The surface that the binder covers is a patch of loops, with parts of helices and strands, on a GIY-YIG nuclease family protein from Phocaeicola. The binder is a helical minibinder of 79 residues. Nothing here is measured: the structures are predicted, and each effect on binding is judged from how a computational model rates the interface.

Target sequence: MLKEEHWSRLIKYLDKDNNDISPEINSIPDNKGGVYIFFIVGPTLPFIERYIAYIGRAQSTPYQNIRKRVKEYLRESNKVNGRHKIVELFKHWKDYLYLMYFECEDNERIVQLEGYLIHSILPPFNDDIPYKIEIKTPQKAF

Starting binder sequence: NSDREEFLKLFLEAIKDLYPKEDFAEVERILRRMVNSKSSSEFFKFIRELRNKSPNAREFRRRYKDFIHNFTRLRKKRQ

Each variant is made from the reference, the best design so far, and compared with it. The first reference is the starting binder, which the model cannot place reliably on the target.

What do K65H and R73K, both in the binder's fourth helix, do together?

The ranking is essentially unchanged. With or without these edits the binder has no dependable placement, so contacts offer no explanation. Neither edit is kept.

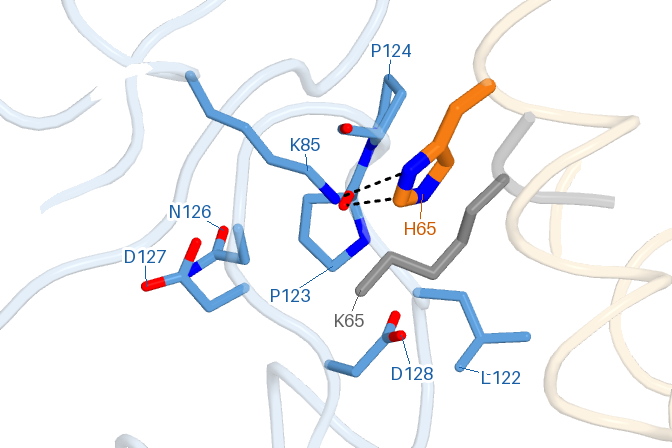
K65H is shown near target Leu122, Pro124 and Asn126, with the old side chain in gray, the new one in orange and target residues in blue. Each close-up shows one of several predicted models, with close polar atoms joined by dashes; only those that persist from model to model count as bonds in the text.

How does R75S, further along the same helix, fare?

This variant ranks lower and is dropped. A long, positive side chain gives way to a short, neutral one, but the binder's position remains uncertain, so the loss cannot be traced to a contact.

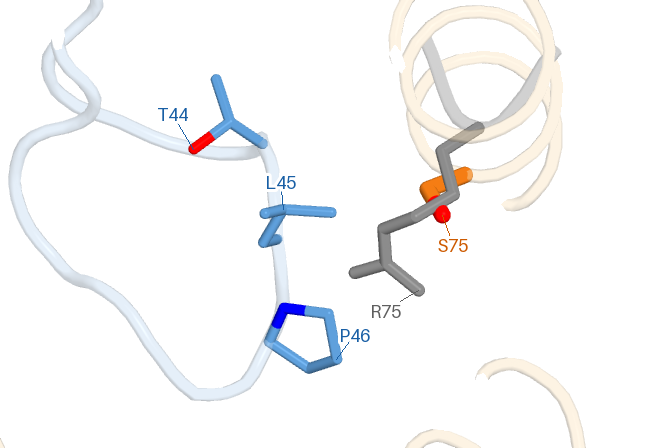
R75S is shown with target Thr44, Leu45 and Pro46.

What follows from R48H in the binder's third helix?

Predicted binding stays about level. Histidine is shorter than arginine and mostly uncharged, but neither version yields a complex reliable enough to interpret. The starting binder remains the reference.

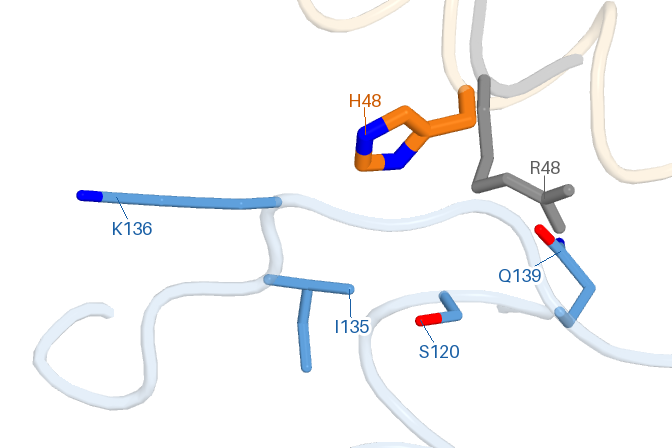
R48H is shown with target Ser120, Ile135, Lys136 and Gln139.

What does S40E, also in the third helix, do?

The variant is far more likely to bind, by the model, and becomes the reference. The binder now takes a well-defined position, in which its Glu40 lies against target Arg50 and forms a salt bridge with it. Glutamate has the reach and negative charge that serine lacks, and this pairing probably helps anchor the complex.

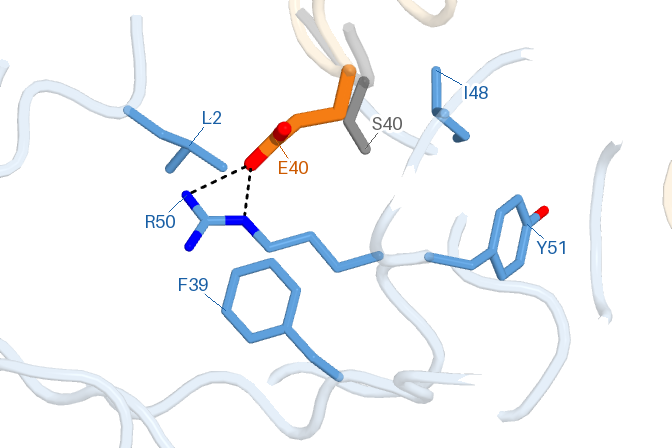
S40E is shown with target Phe39, Ile48, Arg50 and Tyr51.

With S40E in place, what is the effect of R75E?

Predicted binding is much weaker, and the edit is discarded. In the reference, binder Arg75 hydrogen-bonds to the backbone of target Leu45 and rests against target Pro46. With glutamate there, the model can no longer place the binder with confidence. A likely reason is that arginine can donate a hydrogen bond to a backbone carbonyl in this loop, whereas a carboxylate cannot.

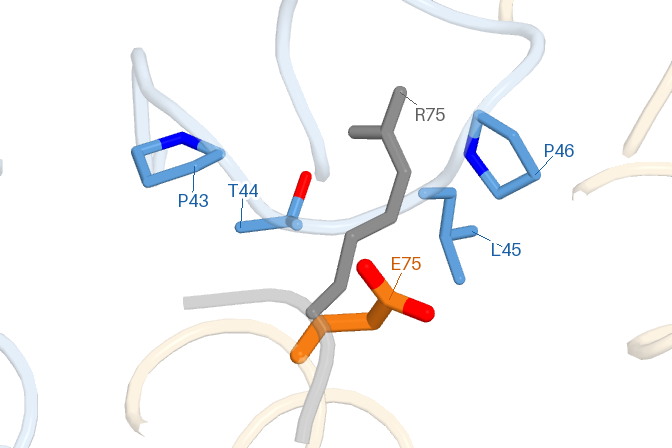
R75E is shown with target Pro43, Thr44, Leu45 and Pro46.

What happens when F44Y in the third helix is paired with K76W in the fourth?

The pair ranks lower and is not kept. Binder Tyr44 retains phenylalanine's contacts with target Tyr51, Ile52 and Ile121, adding a hydrogen bond to the Ile52 backbone. Binder Trp76 keeps lysine's hydrogen bond to the backbone of target His92 and its contact with Trp93, and leans on His92, but gives up target Pro43 and Tyr96.

Elsewhere, binder His69 loses its hold on target Pro124, and binder Arg73 loses a salt bridge to target Glu88. These losses along the fourth helix may outweigh the added bond, though the two edits cannot be separated.

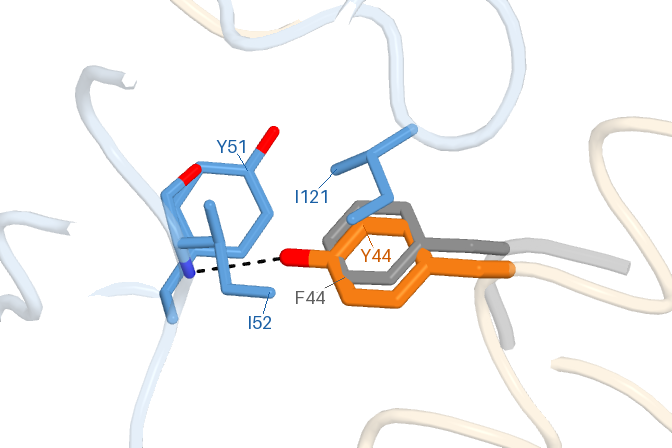
F44Y is shown with target Tyr51, Ile52 and Ile121.

How does the binder respond to D3E in its first helix and S37T in a loop?

Together they are expected to enhance affinity, and both join the reference. Binder Glu3 touches target Pro46 as aspartate did, while binder Thr37 sits against target Phe47, which serine only grazed. Binder Arg4 loses contact with Pro46. Threonine's extra methyl group may suit the aromatic ring, but neither edit is tested alone.

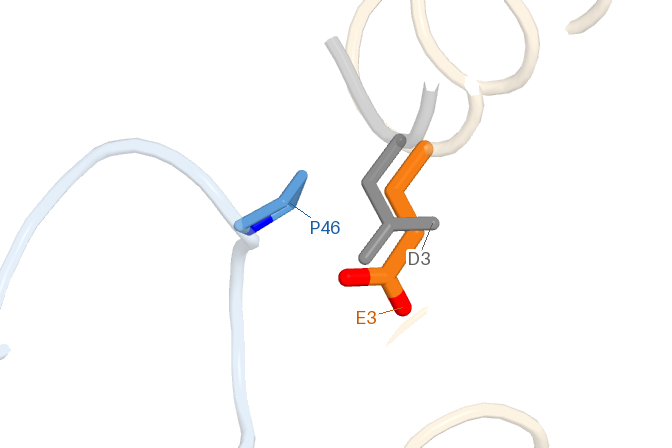
D3E is shown beside target Pro46.

What comes of Y64L in the fourth helix?

By the model, this variant is less likely to bind, so binder Tyr64 stays. Leucine preserves the contact with target Leu122 but cannot make tyrosine's hydrogen bond to target Tyr51. This suggests that the position benefits from a polar tip as well as nonpolar bulk.

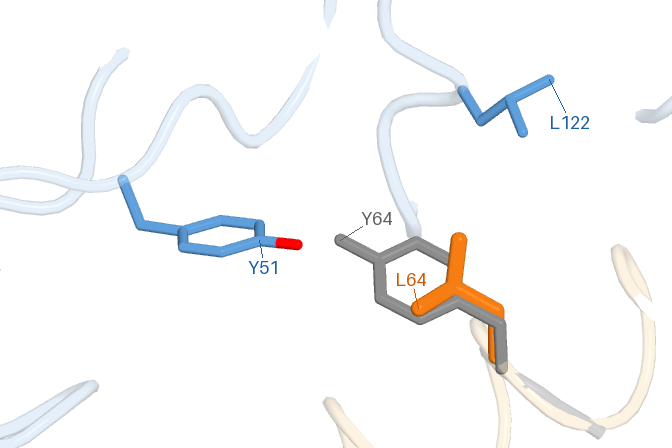
Y64L is shown with target Tyr51 and Leu122.

What about H69I, on the same helix?

Predicted binding is stronger, and the edit is carried forward. Binder His69 contacts target Pro124 and Phe125 and hydrogen-bonds to the Pro124 backbone. Isoleucine keeps both neighbours without that bond, while binder Arg75 loses some packing against target Leu45. A branched hydrocarbon plausibly suits the two nonpolar rings well enough to make the hydrogen bond dispensable.

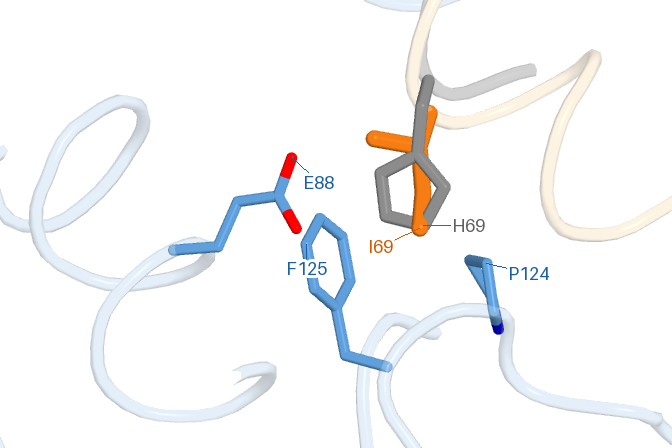
H69I is shown with target Glu88, Pro124 and Phe125.

Where does a variant with F43E in the third helix and T72Q in the fourth rank?

It ranks far lower, leaving the reference as it is. Before the edits, binder Phe43 nestles among target Leu45, Phe47, Ile48 and Tyr51, and binder Thr72 meets target Thr44 and Trp93. Afterwards there is no reliable placement. Putting a charge into that hydrophobic cluster is a plausible cause, although the longer glutamine may also contribute.

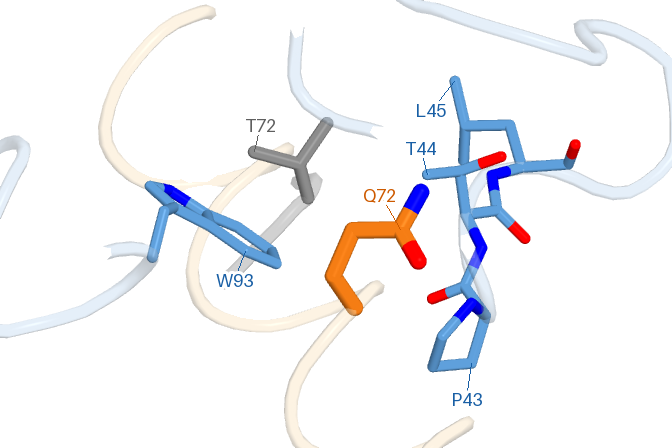
T72Q is shown with target Pro43, Thr44, Leu45 and Trp93.

What does R73K do on its own?

Expected affinity hardly moves, and the edit is not adopted. Both side chains lie against target His92 from the fourth helix. Lysine adds a salt bridge to target Glu88, and binder Arg75 regains its packing with target Leu45. The extra contacts bring no evident benefit, so the two positive residues appear interchangeable here.

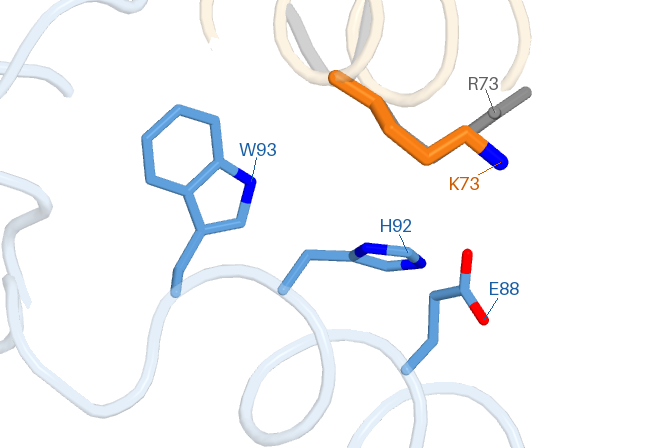
R73K is shown with target Glu88, His92 and Trp93.

How does F7S in the first helix affect the design?

It is expected to reduce affinity sharply and is rejected. Binder Phe7 spans target Leu45 and Phe47, whereas serine reaches only Phe47. The binder shifts: its Glu3 leaves target Pro46, its Phe43 leaves target Leu45, and its Arg51 loses a hydrogen bond to the backbone of target His119.

New contacts form, from binder Arg4 to the target Phe47 backbone and from binder Arg51 to target Leu122, but binder Arg61 also comes near the similarly charged target Lys85. The large ring seems to help hold the whole interface in register.

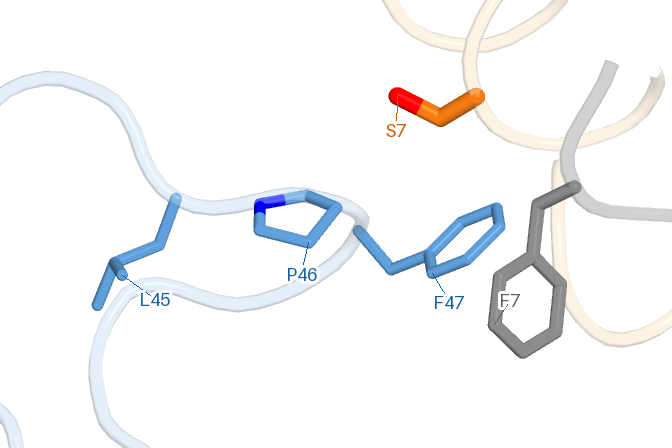
F7S is shown with target Leu45, Pro46 and Phe47.

What results from combining E40Y with R75L?

The model finds this variant much less likely to bind, and both edits are dropped. Binder Tyr40 trades the salt bridge with target Arg50 for contacts with target Ile48, Tyr51 and Ile52. Binder Leu75 loses arginine's backbone hydrogen bond and only brushes target Thr44, Leu45 and Pro46. Binder Ile68 gains target Leu45, but binder Phe43 and Phe71 part from target Tyr51 and Pro46, respectively. Nonpolar contact apparently cannot replace the two polar links, though each edit's share is unknown.

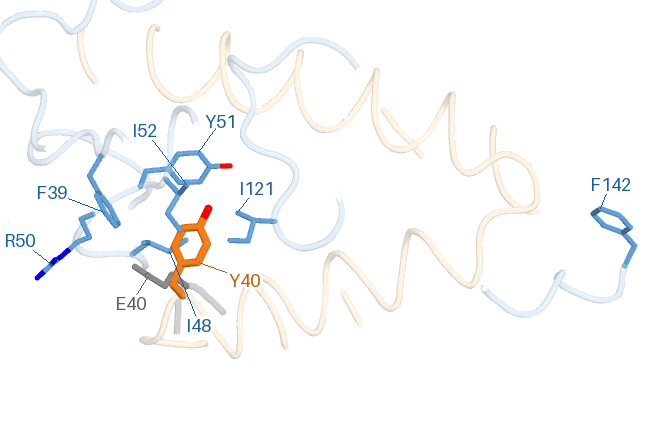
E40Y is shown with target Ile48, Arg50, Tyr51 and Ile52.

What do E3H in the first helix and R51L in the third bring?

Predicted binding weakens, so the reference stands. Binder His3 still meets target Pro46. Binder Leu51 cannot make arginine's hydrogen bond to the backbone of target His119 and only skims target Leu122, which binder Lys65 now also contacts. The missing bond is the more visible explanation, but an effect of E3H cannot be excluded.

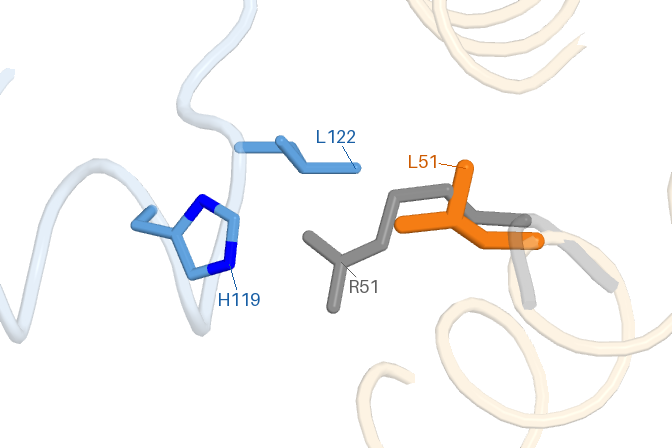
R51L is shown with target His119 and Leu122.

How does E40K compare with the reference?

It ranks lower and is set aside. Binder Lys40 scarcely reaches target Arg50, and the salt bridge is gone. New contacts from binder Arg4 to target Pro46 and from binder Ile68 to target Leu45 do not compensate. Alongside the serine and tyrosine results, this points to a preference for negative charge opposite Arg50.

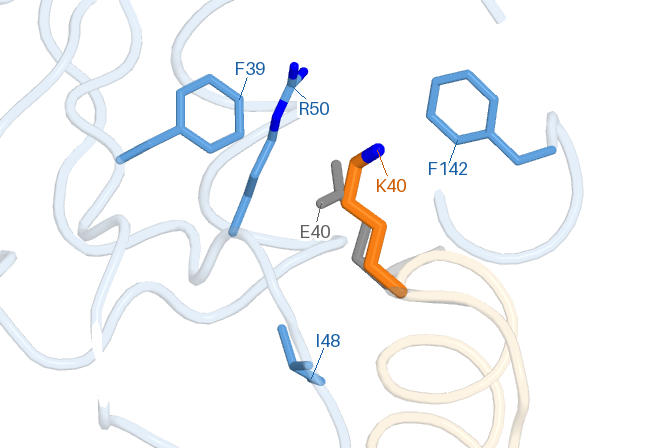
E40K is shown with target Phe39, Ile48, Arg50 and Phe142.

What happens when F7S is accompanied by F44W?

Predicted binding is far weaker, and neither edit is retained. Binder Trp44 contacts target Ile52 and Ile121 as phenylalanine does, while binder Ser7 again loses target Leu45. The binder shifts, its Glu3, Phe43 and Arg48 losing their packing with target Pro46, Leu45 and Ser120, respectively, despite some new contacts elsewhere. Since F7S alone causes a large drop, it could account for this one, and tryptophan does not rescue it.

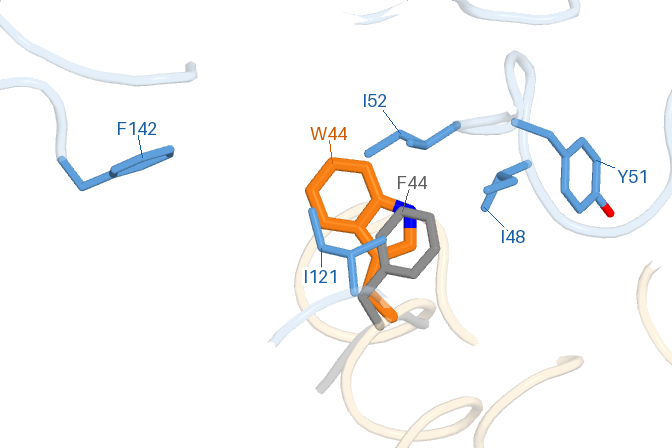
F44W is shown with target Ile48, Tyr51, Ile52 and Ile121.

The best design overall carries D3E, S37T, S40E and H69I. It ranks far above the starting binder and has a confidently predicted interface.

Its sequence: NSEREEFLKLFLEAIKDLYPKEDFAEVERILRRMVNTKSESEFFKFIRELRNKSPNAREFRRRYKDFIINFTRLRKKRQ

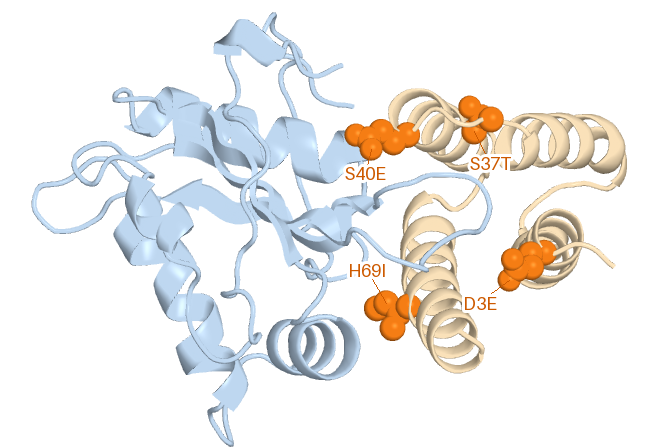
The final complex is shown with the target in pale blue, the binder in pale orange and the side chains that differ from the start as orange spheres.

Against this target, the predictions favor a hydrophobic core held by well-placed polar links. Binder Phe7 and Phe43 supply aromatic bulk against target Leu45 and Phe47, binder Phe44 covers target Ile52 and Ile121, and a nonpolar isoleucine at binder position 69 suits target Pro124 and Phe125. The clearest polar preference is for glutamate at binder position 40, opposite target Arg50. Hydrogen-bonding side chains are also favored: binder Arg75 for the backbone of target Leu45, binder Tyr64 for target Tyr51 and, less certainly, binder Arg51 for the backbone of target His119.

On the binder, the predictions argue against shrinking Phe7 to serine, removing the negative charge at 40, or giving up the hydrogen bonds of Tyr64 and Arg75. Paired edits also cast doubt on a charge at 43 and tryptophan at 76. An added hydrogen bond or salt bridge does not by itself promise stronger predicted binding.